The target was a bacterial Ig domain-containing protein from Brevibacterium.

Target sequence: MRRSAVLVSHPILTHRAEAASKSCKVSMSNSKPRQYSNTTVKVSKVGSKAKVTTTAHYKTTKTKKSATASTKGTANLNYYISGATPGKKVKVTVTAKKGKTSWSCSTSFTPKRK

Starting nanobody, numbered sequentially along the chain: QVQLVETGGGSVQAGDSLTLSCAASERLDDFLNIGWYRQVPGKEREPVAALLVEFDDPNYADSVEGRFTISRDNAKNTMYLRMSSLKPEDTAVYYCAASDTGPKREDYAYWGQGTQVTVSS

Here is the predicted structure of the unmutated complex.
Amino acid sequence: MRRSAVLVSHPILTHRAEAASKSCKVSMSNSKPRQYSNTTVKVSKVGSKAKVTTTAHYKTTKTKKSATASTKGTANLNYYISGATPGKKVKVTVTAKKGKTSWSCSTSFTPKRK
Amino acid sequence: QVQLVETGGGSVQAGDSLTLSCAASERLDDFLNIGWYRQVPGKEREPVAALLVEFDDPNYADSVEGRFTISRDNAKNTMYLRMSSLKPEDTAVYYCAASDTGPKREDYAYWGQGTQVTVSS
């Protein structure tokens, strides 16, 4: 709760920085996709037209994709799930940037045998 | 198991410089965010500097901006905090930290044990 301008000049008593980046929102269209099928990383709450990068962290490889967010701060990035190990969680990290502002968040999916 | 180990703390005079190091047991590129926090007795840990790993994009607390620099050396799995123009109010226990999930304090799951920095006037 912030005080009025009449108070003594001690209005913001925190020394904490803003976080290095803001939180975004992300989910999977299908969090348990079968091998050799598609799933979509659905990103929101980023800046209008921010550059969005998603990274799927597979066991031995990483797959990155990029898109420009809509004017409403959303982006959808499609992943084809080839032979990823069934049952092994794949972390999906999201970063986004527009000017000096950045966002980050994460989700995951777990492949199922085809 | 992720392990983070700080080194480089100590006692210095106001105006001096000091560099803290934090060695990680995993590749730094496997984290989403890395950073430094500090804690004065009786207060909560506060953020000092953070780095969004993907872009090497740093951010700093207002109180240290222009004086402190976060950096990293991937070959050594080590992040750094270069502190210059130190002031008595920089006296604290400094912790390195890392997050796999997001940028907020509550997202940081991995913490070092801390290293003391003491700045005398």

Every structure and binding effect described here, however plausible, was computed rather than measured.

The first mutant was P103L, in the binder's CDR3, where Pro103 rested against the target's loop residues Ser21, Lys22 and Ser23. The predicted verdict on binding was strongly unfavorable. No reliable binding arrangement emerged, so the starting design remained the running best. Proline restricts the backbone, and leucine may have left CDR3 too flexible to fit here.

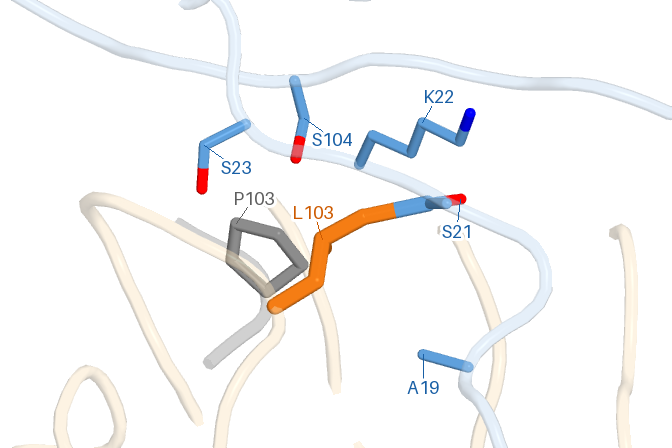
P103L near the target's Ser21, Lys22 and Ser23, with the old side chain gray, the new one orange and target residues blue. Here and below, any dashes link polar atoms that lie close in one sampled model; a bond that most other predictions lack is treated as absent in the text.

Next came K104Y, one position along CDR3, where the binder's lysine only grazed the target's Ser23. The change was predicted to help binding, and the mutant became the running best. Tyr104 lay against the target's Thr14, Arg16, Ala19 and Ser23 and hydrogen-bonded to the Ser23 backbone. The pose shifted too: the binder's Asp100 gained a backbone hydrogen bond with the target's Ser106, while its Ala50 stopped packing against the target's Ala20. A broad aromatic ring probably suited this loop better than a positive charge near an arginine.

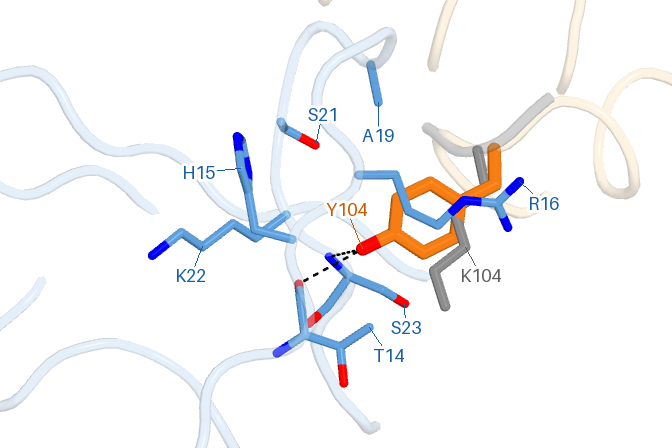
K104Y beside the target's Thr14, Arg16, Ala19 and Ser23.

L51V/P103S paired a change at CDR2's Leu51, which brushed the target's Ala20, with one at Pro103, now resting on the target's Ser21 and Ser23. In the prediction, the binder ended up binding far worse, with no dependable pose. Losing proline was a plausible cause, but the two changes could not be separated.

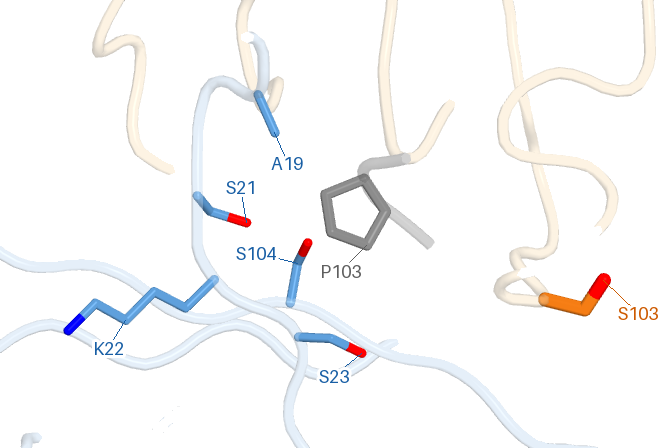
P103S from L51V/P103S, overlaid on the earlier pose near the target's Ser21 and Ser23.

P103I put a branched hydrophobic residue in place of the proline that sat on the target's Ser21 and Ser23. As a result, predicted affinity fell sharply, and the binder could not be placed with confidence. Like leucine, isoleucine offered nonpolar surface without a ring, suggesting that proline's shape mattered more than its hydrophobicity.

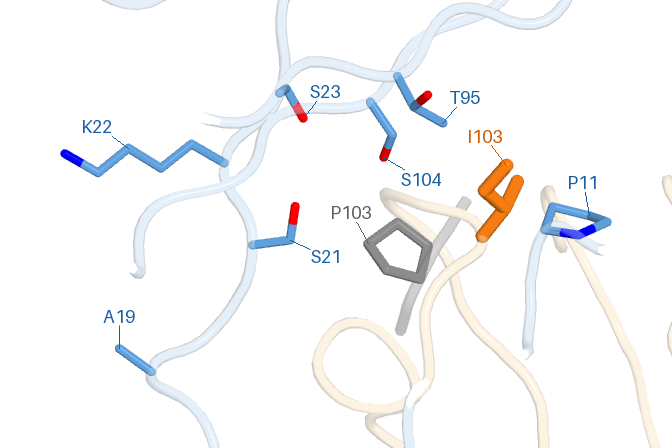
P103I near the target's Ser21, Lys22 and Ser23.

The L52V mutant shortened a CDR2 leucine that lightly touched the target's Ala20, Ser21, Thr95, Ser102 and Ser104. It was predicted to be a much weaker binder than the running best and had no convincing pose. Such faint contacts did not explain the loss, though Leu52 may have filled space where the target's loop met its strands.

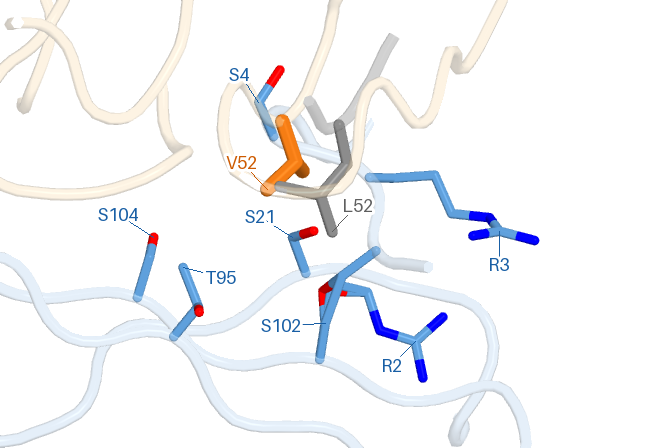
L52V with the target's Ser21, Thr95, Ser102 and Ser104.

N33H/Y104D changed CDR1's Asn33, which hydrogen-bonded to the target's Ser104, and CDR3's Tyr104, which covered the target's Thr14, Arg16, Ala19 and Ser23. The modeling suggested that the pair greatly loosened binding, leaving the pose uncertain. Aspartate could hardly replace the ring's packing, but this mutant alone could not apportion the blame.

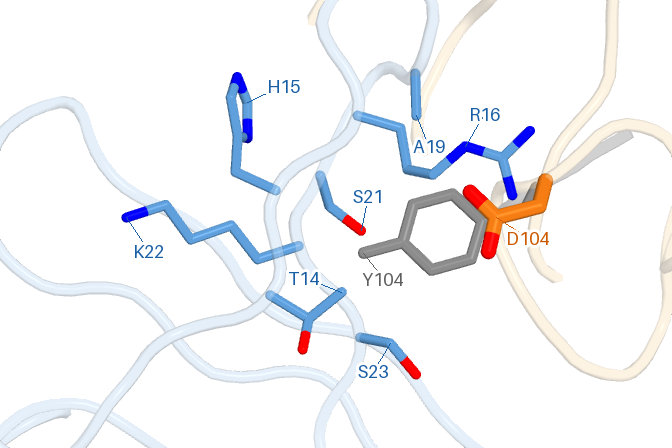
Y104D from N33H/Y104D, overlaid on the earlier pose near the target's Arg16, Ala19 and Ser23.

D30R reversed a charge in CDR1, where Asp30 formed a salt bridge with the target's Lys62 and a backbone hydrogen bond with its Lys91. The computed verdict was heavily unfavorable, and no trustworthy complex was found. Arginine presumably turned attraction into repulsion beside these lysines.

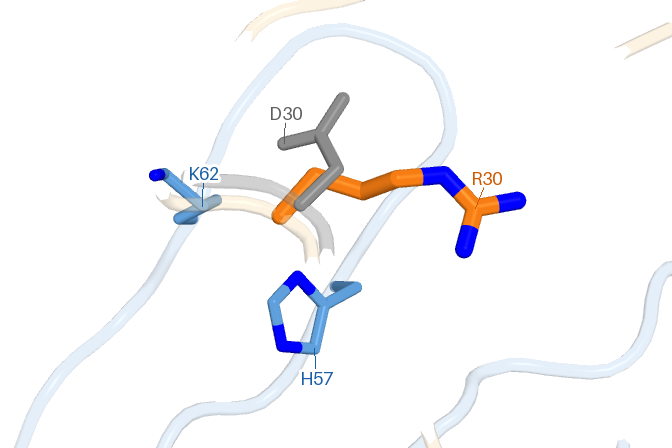
D30R with the target's His57 and Lys62.

N33L replaced the binder's asparagine that hydrogen-bonded to the target's Ser104. It was predicted to hurt binding badly, and the binder had no clear placement. Leucine is close to asparagine in size, but its side chain cannot form hydrogen bonds, so the likely cost was leaving the serine without its partner.

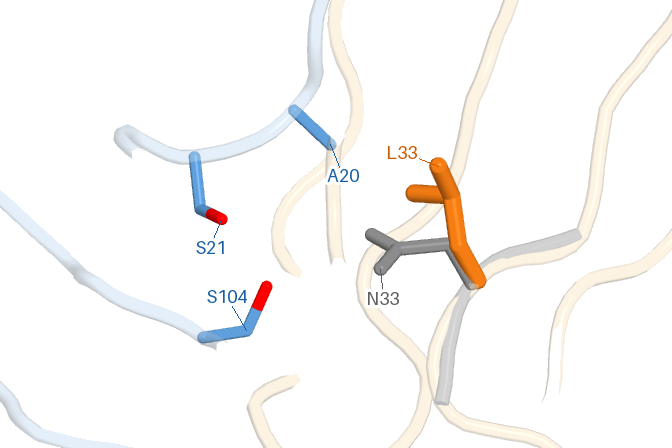
N33L overlaid on the earlier pose, with the target's Ala20, Ser21 and Ser104.

Y104D was then made alone, removing the ring that lay along the target's Thr14, Arg16, Ala19 and Ser23 and the hydrogen bond to the Ser23 backbone. The modeled binder ended up binding worse. Asp104 only skimmed the target's Ser23 and made no salt bridge with Arg16. Elsewhere, the binder's Asp100 lost its backbone hydrogen bond with the target's Ser106, while its Glu54 gained a hydrogen bond to the target's Thr95. With both lysine and aspartate trailing tyrosine, this position seemed to reward surface coverage over charge of either sign.

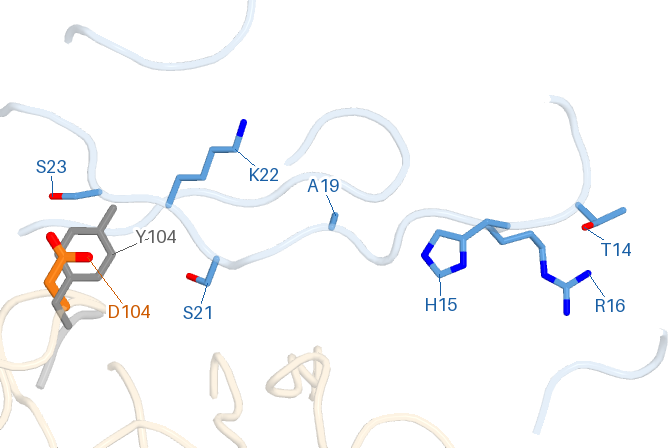
Y104D beside the target's Thr14, Arg16, Ala19 and Ser23.

L32N/A50L altered CDR1's Leu32, which packed against the target's Thr93, Ser104 and Cys105, and CDR2's Ala50, which just reached the target's Glu18 and Ala20. Predicted affinity dropped steeply, and no credible pose remained. Asparagine may have spoiled a nonpolar contact with the strands, or leucine may have crowded the loop; neither was tested alone.

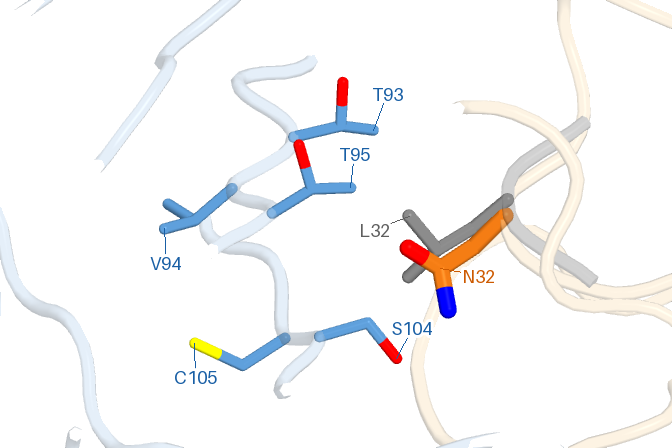
L32N from L32N/A50L, overlaid on the earlier pose near the target's Thr93, Ser104 and Cys105.

The N59G mutant removed a CDR2 side chain. The binder's Asn59 had hydrogen-bonded to the backbone of the target's Ala17, Glu18 and Ala19 and packed against Ala19 and Ala20. This mutant was the stronger binder in the prediction and became the running best. Gly59 touched that stretch only lightly. The binder's Asp57 gained a hydrogen bond to the target's Ser102, and its Phe55 stopped packing against the target's Ala96. These contacts did not readily explain the gain; perhaps glycine relieved crowding or let CDR2 settle differently.

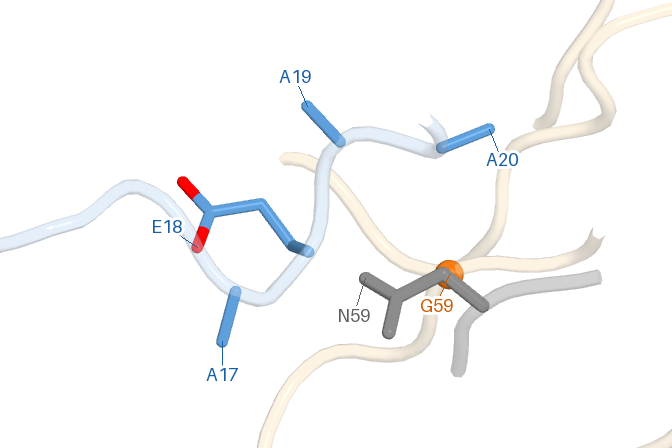
N59G beside the target's Ala17, Glu18, Ala19 and Ala20.

L52A cut the binder's Leu52 back to a methyl group, where it had brushed the target's Ala20, Ser21, Thr95, Ser102 and Ser104. The calculation suggested much looser binding than for the running best, without a settled pose. As with valine, a smaller side chain may have left a gap or deprived CDR2 of support.

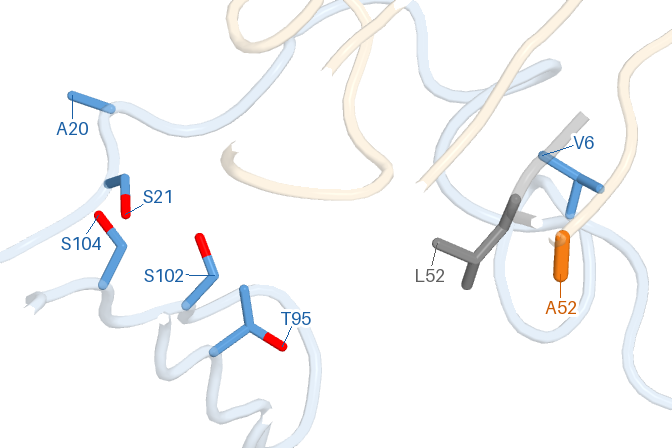
L52A with the target's Ala20, Ser21, Thr95, Ser102 and Ser104.

N33H was next made by itself, at the CDR1 asparagine that hydrogen-bonded to the target's Ser104. The predicted verdict was favorable, and the mutant became the running best. His33 kept that hydrogen bond, which leucine could not have made. The contacts did not show why it beat asparagine, though its ring may have fitted more snugly. The result cast suspicion on Y104D in the earlier pair, but that pair also lacked Gly59 and had fared worse than Y104D alone, so histidine's benefit may have depended on its surroundings.

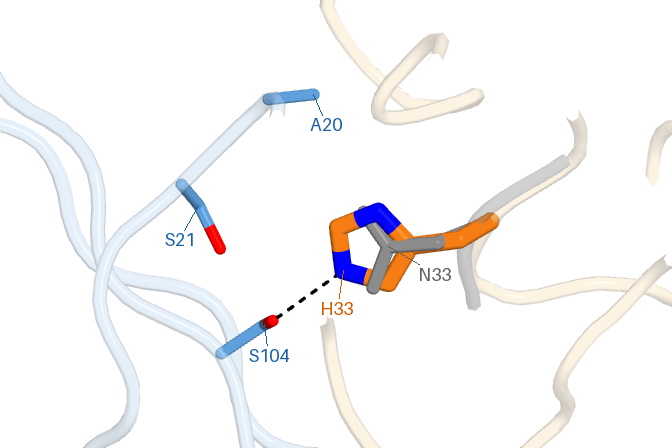
N33H with the target's Ala20, Ser21 and Ser104.

L52A was tried again, now alongside His33, with the binder's Leu52 still in light contact with the target's Ala20, Ser21, Thr95, Ser102 and Ser104. It was predicted to harm binding severely, and again gave no reliable pose. Histidine evidently did not make up for whatever the leucine supplied.

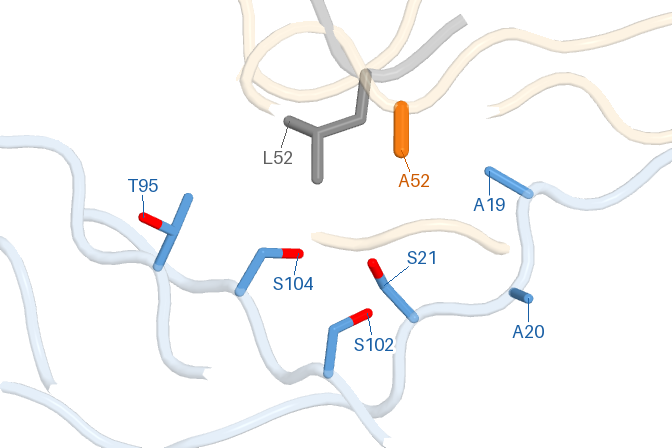
L52A in the His33 design, near the target's Ala20, Ser21, Thr95 and Ser104.

P103Q placed a flexible polar side chain where the binder's proline met the target's Ser21 and Ser23. The binder was computed to bind far worse and could not be positioned with any certainty. Polar and nonpolar replacements had now fared alike, strengthening the inference that CDR3 relied on proline's compact, rigid ring.

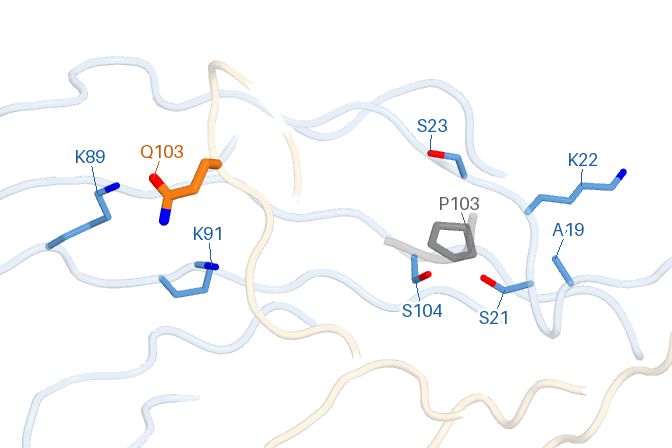
P103Q overlaid on the earlier pose, near the target's Ser21, Lys22 and Ser23.

L52K introduced a positive charge at the CDR2 leucine bordering the target's Ala20, Ser21, Thr95, Ser102 and Ser104. Predicted affinity decreased greatly, with no convincing complex. Lysine had length to spare, but these uncharged neighbors offered it no counter-charge. Together with valine and alanine, it suggested a need for both leucine's size and its nonpolar character.

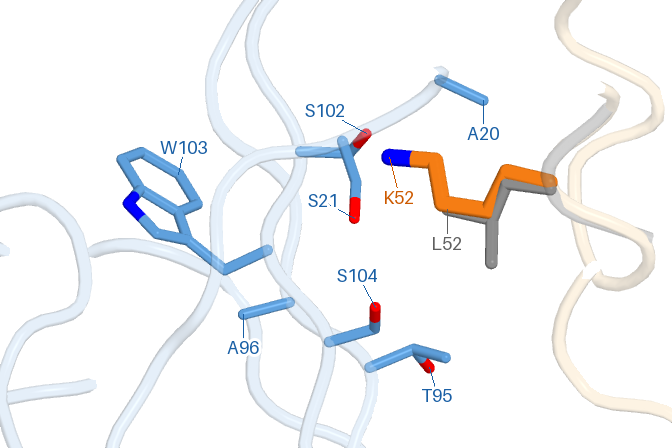
L52K overlaid on the earlier pose, with the target's Ala20, Ser21, Thr95, Ser102 and Ser104.

The E54A/F55Y mutant changed adjacent CDR2 residues. Glu54 had formed a salt bridge with the target's Lys64 and both packed against and hydrogen-bonded to its Thr95, while Phe55 lay on the target's Thr95 and Lys97. The mutant was predicted to be the stronger binder and became the running best. Ala54 kept only the packing on Thr95. Tyr55 now hydrogen-bonded to that threonine and spread across the target's Thr95, Ala96, Lys97 and Ser102. Tyrosine may have taken over glutamate's polar role while covering more surface, but neither change could be credited separately. The salt bridge was apparently dispensable in this combination.

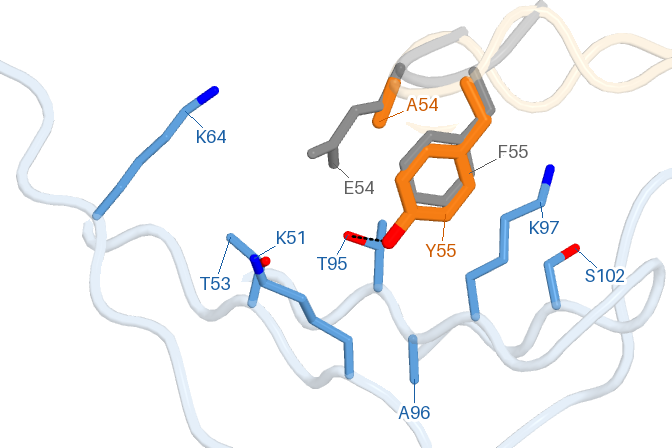
E54A/F55Y with the target's Lys64, Thr95, Ala96, Lys97 and Ser102.

G59L restored a side chain where the binder's glycine lightly touched the target's loop from Ala17 to Ala20. The modeled complex suggested looser binding than for the running best. Yet Leu59 packed against the target's Glu18, Ala19 and Ala20, and the binder gained contacts elsewhere: Leu32 with the target's Cys105, His33 with its Ala20, and Tyr55 with its Ala96 backbone through a hydrogen bond. More contact was not better here. Since glycine outperformed both asparagine and leucine, free space or backbone flexibility may have mattered more.

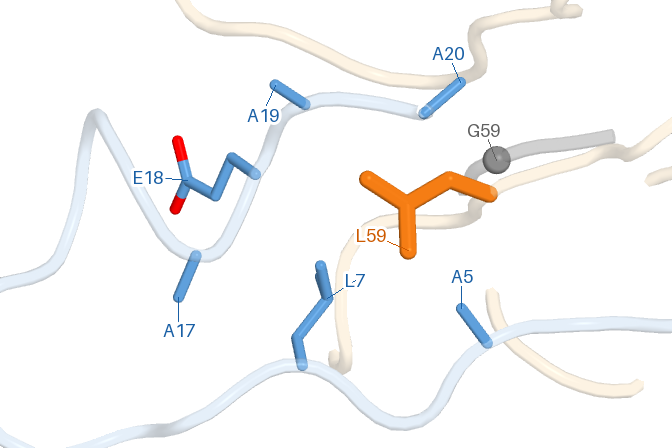
G59L beside the target's Ala17, Glu18, Ala19 and Ala20.

L52A was also made in the design carrying Ala54 and Tyr55, where the binder's Leu52 still grazed the target's Ala20, Ser21, Thr95, Ser102 and Ser104. The predicted verdict was again strongly unfavorable, with no dependable pose. The same result in three backgrounds suggested a structural role that the leucine's light contacts understated.

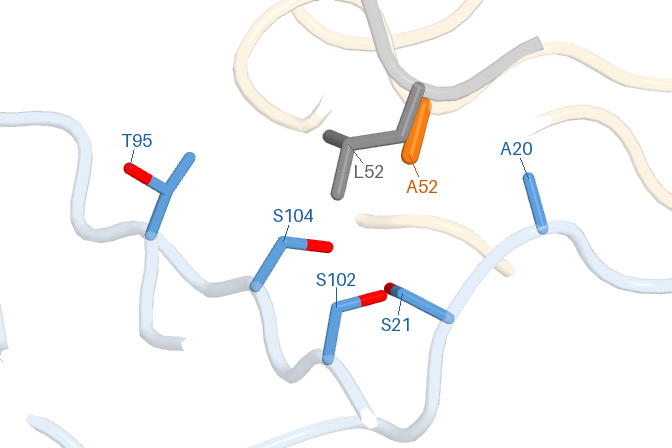
L52A overlaid on the earlier pose of the Ala54/Tyr55 design, near the target's Ala20, Ser21, Thr95, Ser102 and Ser104.

The best design overall carried N33H/E54A/F55Y/N59G/K104Y. It was predicted to bind far better than the starting nanobody, and its interface was modeled with confidence.

Final sequence: QVQLVETGGGSVQAGDSLTLSCAASERLDDFLHIGWYRQVPGKEREPVAALLVAYDDPGYADSVEGRFTISRDNAKNTMYLRMSSLKPEDTAVYYCAASDTGPYREDYAYWGQGTQVTVSS

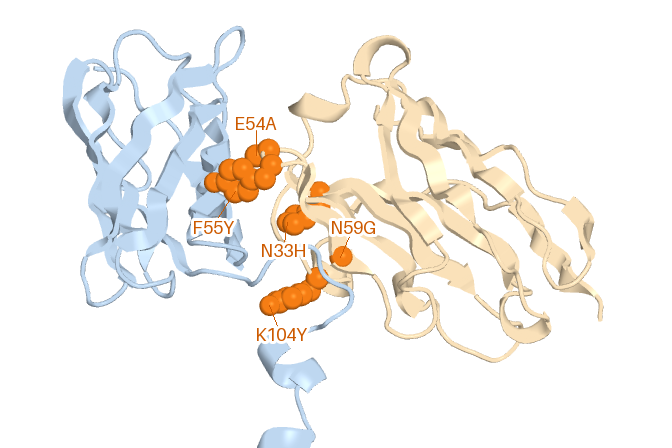
The final complex, with the target pale blue, the binder pale orange and side chains that differ from the start as orange spheres.

The predictions favored a binder that gripped both the target's loop from Arg16 to Ser23 and its nearby strands. On the loop side, they favored proline at binder position 103 against Ser21 and Ser23, and tyrosine at 104 to cover Arg16, Ala19 and Ser23 and hydrogen-bond to the backbone. On the strands, they favored a hydrogen-bonding residue at binder position 33 facing the target's Ser104, with histidine the best tried, and alanine at 54 together with tyrosine at 55 over Thr95 to Lys97. Between these patches, leucine was preferred at binder position 52, and glycine at 59 beside the loop.

Acidic binder residues met the target's positive charges in the final model: Asp30 with Lys62, Asp57 with Lys97, Asp100 with Lys91 and Glu106 with Arg16. Of these, only Asp30 was tested. The binder's Leu32 also packed against the target's Ser104, its Thr101 hydrogen-bonded through the backbone to the target's Ser106, and its framework Pro47 rested on the target's Glu18, though none was changed on its own.

The predictions argued against replacing the binder's Pro103, shrinking or charging Leu52, making position 30 positive, removing the hydrogen-bonding group at 33, putting a charged residue in place of Tyr104, or adding bulk at 59.